# Edits to a nanobody against urease subunit gamma

Target, bacterial urease subunit gamma: MKLNYPESIAYISSELMEAARDGKMTVAEMMDWGTKLLTRDQVMEGVPEMIHDVQIECLFPDGNKLVTVHDPIR

Starting nanobody: QVQLVESGGGLVQAGGSLRLSCAASGRTDSTFYMGWFRQAPGKEREFVAAIALISGRTYYADSVKGRFTISRDNAKNTVYLQMNSLKPEDTAVYYCAAGSPFSLGRRSPSDYDYWGQGTQVTVSS

Folding the sequences together gives this model.
């Protein structure tokens, strides 16, 4: 299974939103963790270079916070 | 389309164990998550567990954490729910579900596109 561009964005976004709901990581920890969700061999060729930022407003137990992951597929 | 077939349900005494299976067939190449939900009589269908097929990451309802384990066998297109330390409160019809990342959630029935027919689990006291 290899993800295309919109699938990769959706997957990273959904994992960030789910993790925020659990409330066990800070925004900073989630920004780092977000770079570990997909590897190059899990996505179609060219996708890592197409995704510069994933920015998602995530609901944490204590409120909404913006989570930005830079260059998430390394 | 994706077809899901559950098996492994039955009658078990409290404290016992069961293992549910969900075999997926059809066009599974766009199935990114699989999960288990359950529905007791007179109640809404509630989330039990889910697994992301690309990564193997798992998610559990608080009521089952530490007792239930979701796992996968990608070669067989099959997902399992190992249920240990069963309680009468676990009595329900258990449904397998499959979905895509475009729903952006994992804990709601509306996050899933395909459903199995359900398998009955009955836990006697």
């Amino acid at each position: 299974m290899k993800l295309n561009y919109p699938e990769s964005i959706a997957y990273i976004s959904s994992e960030l939103m789910e993790a925020a709901r659990d409330g066990k990581m800070t925004v900073a920890e989630m920004m780092d963790w977000g770079t570990k969700l997909l590897t190059r061999d899990q996505v179609m060729e060219g996708v890592p270079e197409m995704i510069h930022d994933v920015q998602i407003e995530c609901l944490f137990p204590d409120g909404n916070k913006l989570v930005t992951v830079h260059d998430p597929i390394r | 389309q994706v077809q899901l077939v559950e098996s492994g349900g039955g009658l078990v005494q409290a404290g016992g164990s069961l293992r549910l299976s969900c075999a997926a067939s059809g066009r599974t190449d766009s199935t990114f998550y699989m999960g288990w939900f359950r529905q007791a009589p007179g109640k809404e269908r509630e989330f039990v567990a889910a697994i992301a097929l690309i990564s193997g990451r798992t998610y559990y309802a608080d009521s089952v954490k530490g007792r239930f384990t979701i796992s996968r066998d990608n070669a067989k297109n099959t997902v399992y729910l190992q249920m240990n330390s069963l309680k009468p409160e676990d009595t329900a019809v258990y449904y397998c579900a499959a979905g895509s990342p475009f729903s952006l959630g994992r804990r709601s029935p509306s996050d899933y596109d395909y459903w199995g027919q359900g398998t009955q689990v009955t836990v006697s006291s």

Residues are numbered sequentially along each chain, without an antibody numbering scheme. All structures and changes in binding come from a computational model that evaluates predicted interfaces, and none is measured.

The site is mainly helical. The target's Met1, Leu3, Pro6, Ala10, Tyr11 and Met17 offer largely nonpolar surface, while Glu7, Ser14, Glu15, Glu18 and Arg21 supply polar and charged groups. All three nanobody CDR loops reach it. Each mutant is made from, and compared with, the best design so far, and its edits are dropped unless stated otherwise.

Mutant 1. F102Y and R107F alter CDR3. Phe102 rests on the target's Pro6, Glu7 and Ala10, while Arg107 forms a salt bridge with Glu18 and lies against the like-charged Arg21. Predicted affinity is lower. The model cannot place the mutant reliably, and either the added hydroxyl or the lost charge could be responsible.

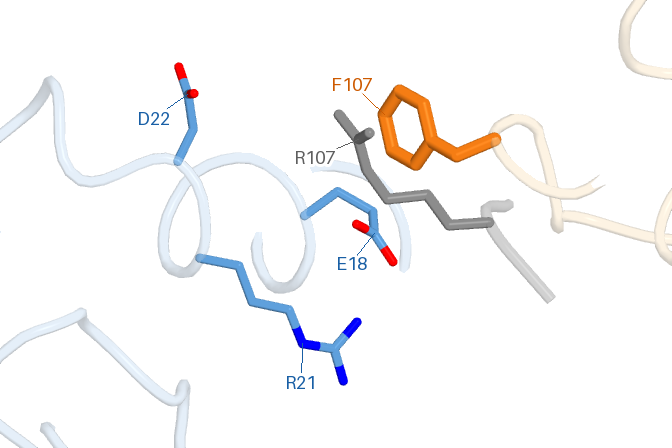
R107F near target Glu18, Arg21 and Asp22, with the old side chain gray, the new one orange and target residues blue. Only one of the repeated predictions is pictured each time, with dashes for its possible hydrogen bonds; the description keeps to bonds found in a majority of the models.

Mutant 2. G105F adds a ring at a CDR3 glycine that has no stable contact with the target. The modelled interface deteriorates. Phe105 finds no steady partner either, so the contacts offer no explanation, though the loop may need glycine's flexibility.

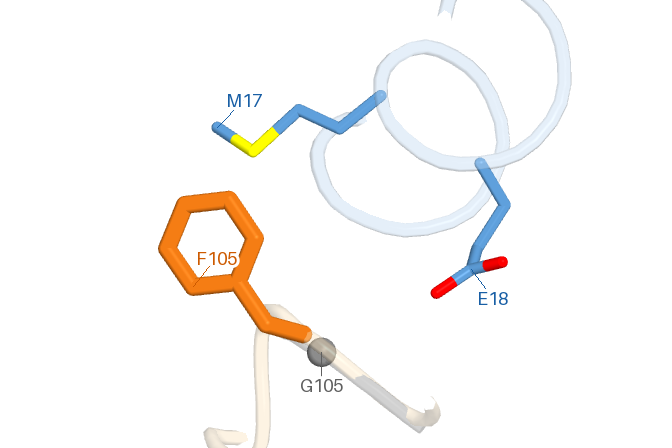
G105F with target Met17 and Glu18.

Mutant 3. A52G trims a CDR2 residue that grazes the target's Tyr11 and Glu15, and R106P replaces a CDR3 arginine hydrogen-bonded to Ser14. The predicted effect is strongly negative, and no dependable pose emerges. Proline cannot donate that bond and glycine loosens the backbone, but their effects cannot be separated.

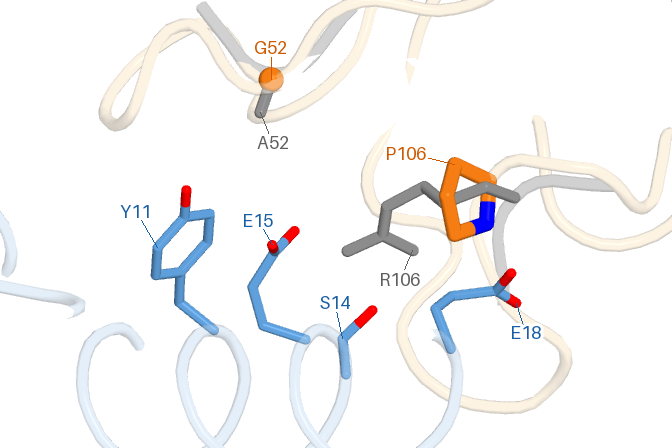
R106P and A52G with target Tyr11, Ser14, Glu15 and Glu18.

Mutant 4. L53F changes a CDR2 leucine with no consistent target contact. Predicted affinity is about the same. Phe53 just brushes the target's Met1, while the binder's Phe32 and Phe102 lose contact with Glu7 and Ala10, respectively. The position seems peripheral.

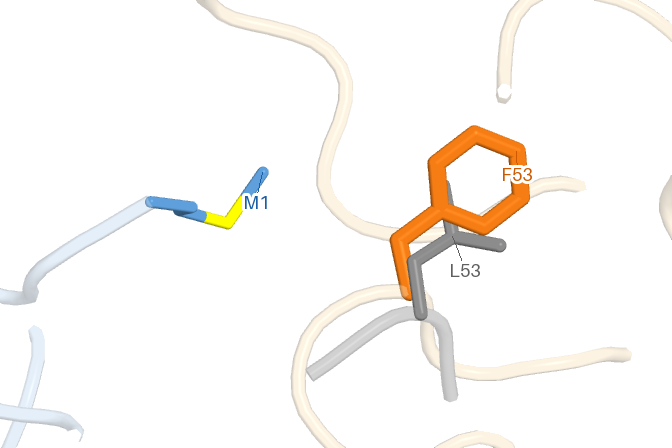
L53F with target Met1.

Mutant 5. R57Y replaces a CDR2 arginine that pairs with the target's Glu15 and leans on its Trp33. The predicted effect is negative. Tyr57 keeps the Trp33 contact without the salt bridge, and small contacts shift elsewhere. A bulky neutral ring may suit this spot poorly, although shape and charge change together here.

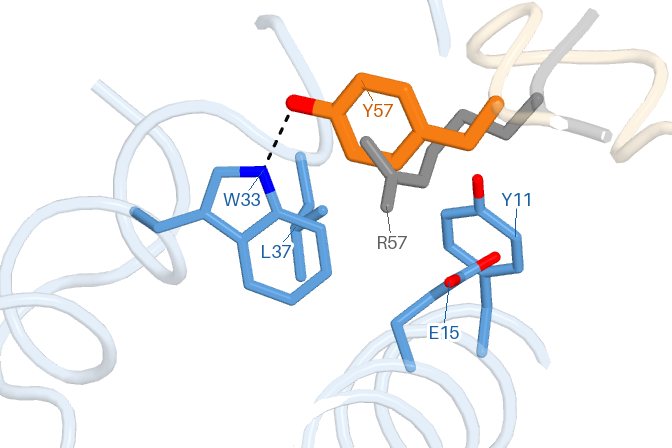
R57Y with target Tyr11, Glu15, Trp33 and Leu37.

Mutant 6. I54M concerns a CDR2 residue that touches the target's Met1, Tyr11 and Gln42 and hydrogen-bonds to Gln42 through the backbone. The modelled interface deteriorates. Met54 also reaches Leu3, and the binder's Arg57 gains a salt bridge with Asp22, but the backbone bond disappears. Isoleucine's stiffer shape may hold the loop better.

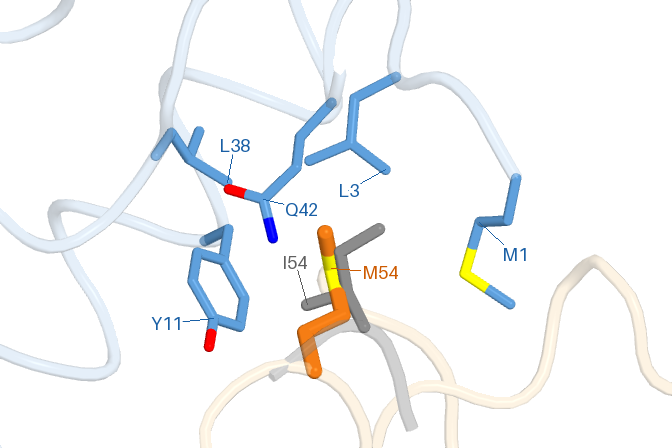
I54M with target Met1, Leu3, Tyr11, Leu38 and Gln42.

Mutant 7. L104Y enlarges a CDR3 leucine lying on the target's Ala10, Ser14 and Met17, and R107Q neutralizes the partner of Glu18. The pair has lower predicted affinity. Tyr104 keeps leucine's contacts and adds Ser13, whereas Gln107 scarcely reaches Glu18. The missing salt bridge is a plausible cause, though neither edit is isolated.

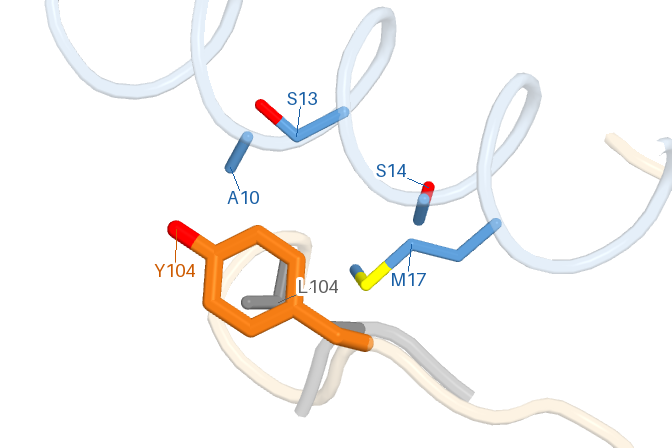
L104Y with target Ala10, Ser13, Ser14 and Met17.

Mutant 8. F102I and R107I put isoleucine in place of the ring over the target's Pro6, Glu7 and Ala10 and the arginine paired with Glu18. The modelled interface deteriorates sharply, leaving the pose uncertain. Losing a flat packing surface, a charge, or both could account for this.

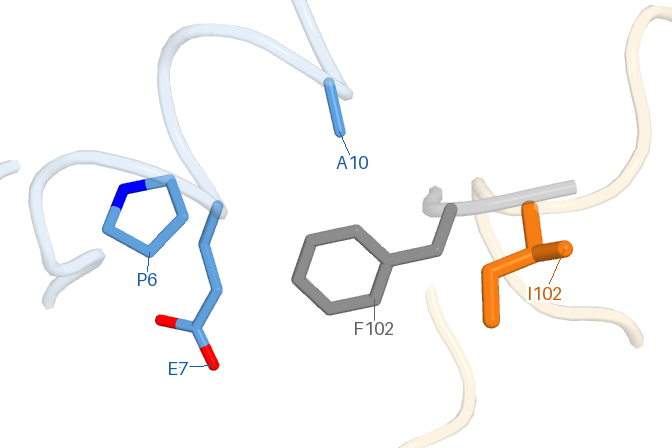
F102I with target Pro6, Glu7 and Ala10.

Mutant 9. T31V and Y33A alter CDR1. Thr31 grazes the target's Met1, while the binder's Tyr33 sits against Tyr11 and hydrogen-bonds to Ser14 and Glu15. Predicted affinity is much lower, with no reliable placement. Y33A is the likelier cause, since alanine lacks both ring and hydroxyl, but it is not tested alone.

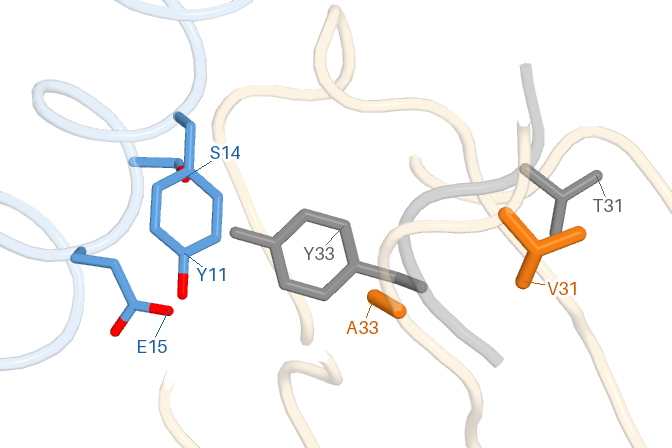
Y33A and T31V with target Tyr11, Ser14 and Glu15.

Mutant 10. P101H replaces a CDR3 proline resting on the target's Ala10 and Tyr11. The predicted effect is roughly neutral. His101 makes no lasting contact, but the binder's Arg106 engages Ser14 more fully and reaches Glu18, which may compensate.

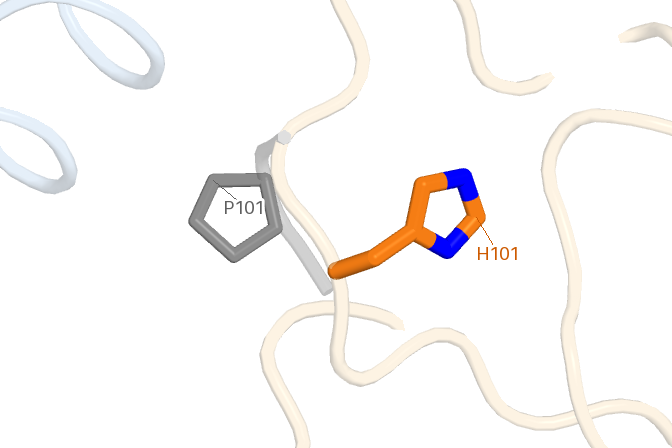
P101H, with the old binder laid onto the new pose and no target residue close enough to draw.

Mutant 11. R107W alone replaces the arginine beside the target's Glu18 and Arg21. Predicted affinity is lower, and the binding geometry is unresolved. Tryptophan removes the repulsion from Arg21 but cannot form a salt bridge, suggesting that attraction to Glu18 matters more.

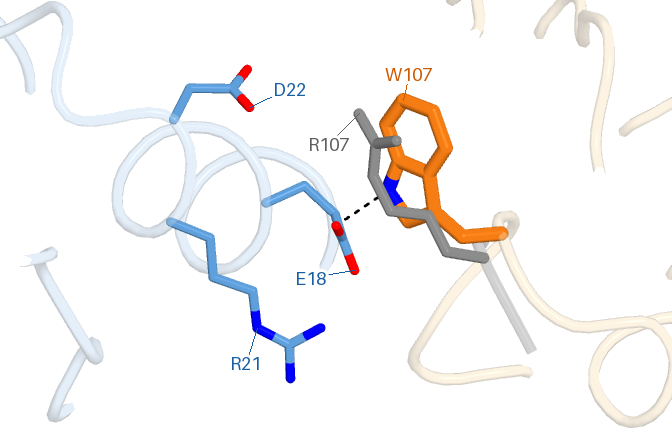
R107W with target Glu18, Arg21 and Asp22.

Mutant 12. A52N puts an amide where alanine lightly touches the target's Tyr11 and Glu15. The modelled interface improves, and the edit is carried forward. Asn52 hydrogen-bonds to both residues and packs against Tyr11, taking up a role there as the binder's Ser55 loses its own bond to Tyr11. A short polar side chain apparently fits the space and satisfies both partners.

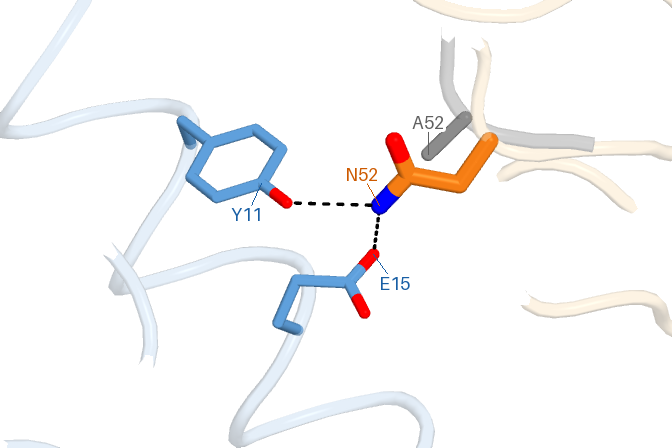
A52N with target Tyr11 and Glu15.

Mutant 13. R57G and Y59V shrink two CDR2 residues. Arg57 pairs with the target's Glu15 and touches Trp33, while Tyr59 hydrogen-bonds to Glu15 and lies on Glu18. The predicted effect is strongly positive, and both edits join A52N in the best design so far. Gly57 has no steady contact and Val59 keeps only Glu18, but the binder's Phe32 gains packing on Tyr11, and Pro101 on Ala10 and Tyr11. With Asn52 already bonded to Glu15, removing bulk may let the nanobody seat more closely. Neither edit can be credited alone.

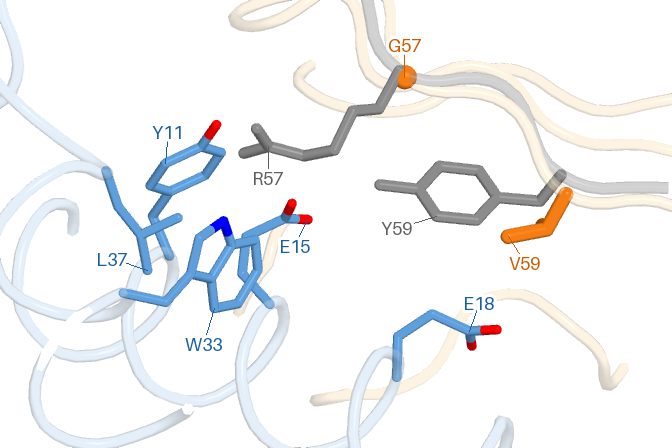
R57G and Y59V with target Tyr11, Glu15, Glu18, Trp33 and Leu37.

Mutant 14. T31I changes the threonine grazing the target's Met1, and L104M changes the leucine now covering Ala10, Ser13, Ser14 and Met17. Predicted affinity is essentially unchanged. Both new residues keep the old contacts, although the binder's Phe32 leaves Tyr11 and Tyr33 loses its bond to Ser14. Flexible methionine seems able to stand in for leucine.

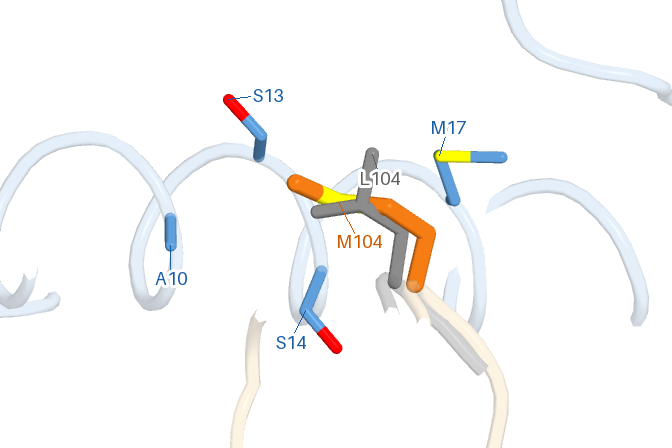
L104M with target Ala10, Ser13, Ser14 and Met17.

Mutant 15. N52F replaces the amide bonded to the target's Tyr11 and Glu15, and I54L reshapes the residue now packed on Leu3 and Tyr11. The modelled interface deteriorates greatly, and no trustworthy pose is found. Phenylalanine cannot make those bonds and may crowd the site, though I54L could also contribute.

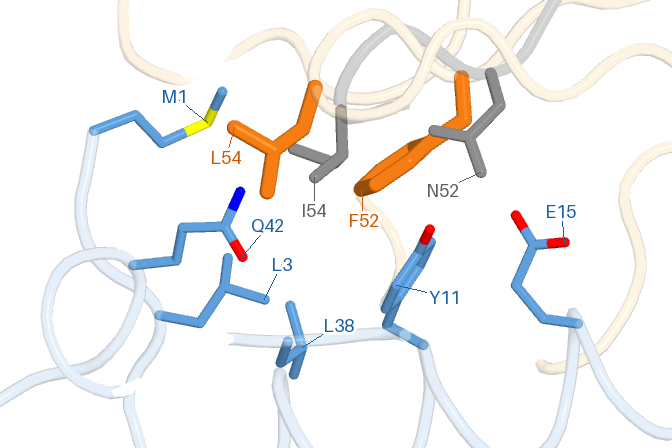
I54L and N52F with target Met1, Leu3, Tyr11, Glu15, Leu38 and Gln42.

Mutant 16. N52R alone exchanges the same partner of the target's Tyr11 and Glu15 for a long, positive side chain. Predicted affinity is far lower, again without a settled pose. Although its charge complements Glu15, arginine is probably too long for this space.

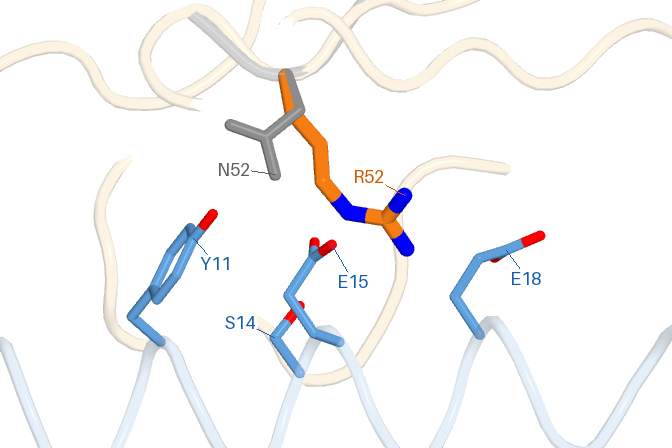
N52R laid onto the earlier design's pose, with target Tyr11, Ser14, Glu15 and Glu18.

Mutant 17. L104I moves the branch point of the side chain covering the target's Ala10, Ser13, Ser14 and Met17. The predicted effect is large and negative. Ile104 loses Ala10, keeps the others and gains a backbone hydrogen bond to Ser14. These modest changes hardly explain the drop, though branching next to the backbone may strain the loop.

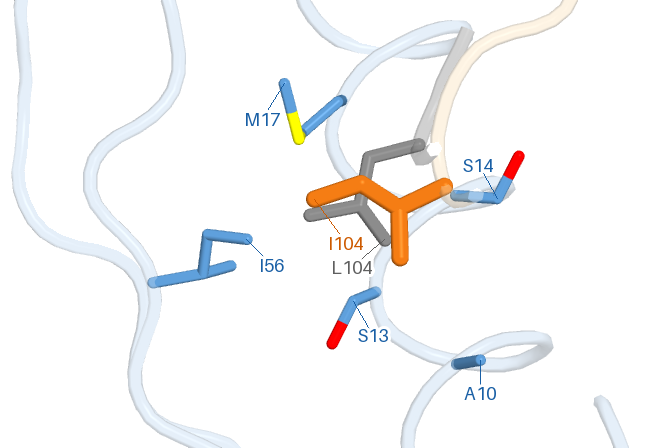
L104I with target Ala10, Ser13, Ser14, Met17 and Ile56.

Mutant 18. L104A shortens the leucine over the target's Ala10, Ser13, Ser14 and Met17, and R107Y replaces the arginine paired with Glu18. The pair has much lower predicted affinity. Both new residues only skim Glu18, and the binder's Phe32, Tyr33 and Val59 each lose a contact. Lost packing and the lost salt bridge probably both contribute.

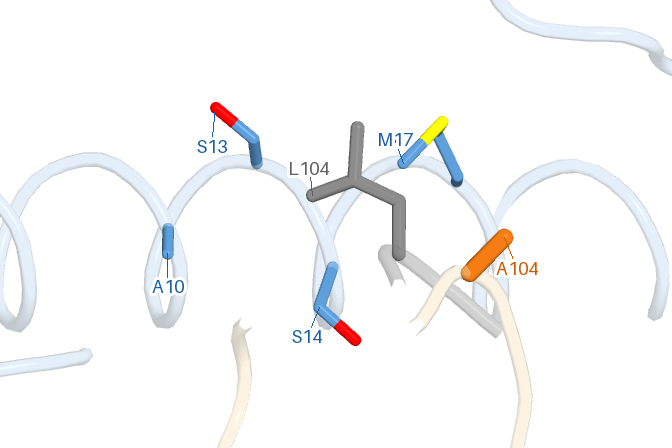
L104A with target Ala10, Ser13, Ser14 and Met17.

The best design overall is mutant 13, carrying A52N, R57G and Y59V. Its interface is modelled with confidence, and its predicted affinity is far higher than that of the start.

Final sequence: QVQLVESGGGLVQAGGSLRLSCAASGRTDSTFYMGWFRQAPGKEREFVAAINLISGGTVYADSVKGRFTISRDNAKNTVYLQMNSLKPEDTAVYYCAAGSPFSLGRRSPSDYDYWGQGTQVTVSS

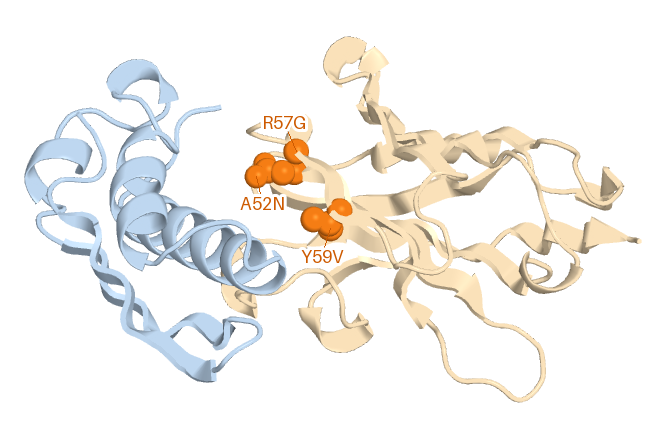
The final complex, with the target pale blue, the binder pale orange and side chains that differ from the start as orange spheres.

The predictions favor a binder that covers the target's nonpolar surface and meets its polar groups with side chains of suitable length. Binder Phe32, Ile54 and Phe102 cover the stretch from Met1 to Tyr11. Pro101 packs there too but appears replaceable. Position 104 needs leucine, or perhaps methionine, over Ala10 and Met17. The polar center is served by Tyr33, bonded to the target's Ser14 and Glu15, and by a compact amide at 52, bonded to Tyr11 and Glu15. Arg106 engages Ser14, Glu15 and Glu18, while Arg107 pairs with Glu18 despite the nearby Arg21. With Asn52 present, small residues at 57 and 59 are favored as a pair, even at the cost of their bonds to Glu15.

The predictions disfavor large side chains at binder position 52, methionine at 54, isoleucine at 104 and phenylalanine at 105. Every mutant lacking Arg107 also fares worse in the model. Support for Tyr33, Phe102 and Arg106 is less direct, since each is changed only alongside another residue.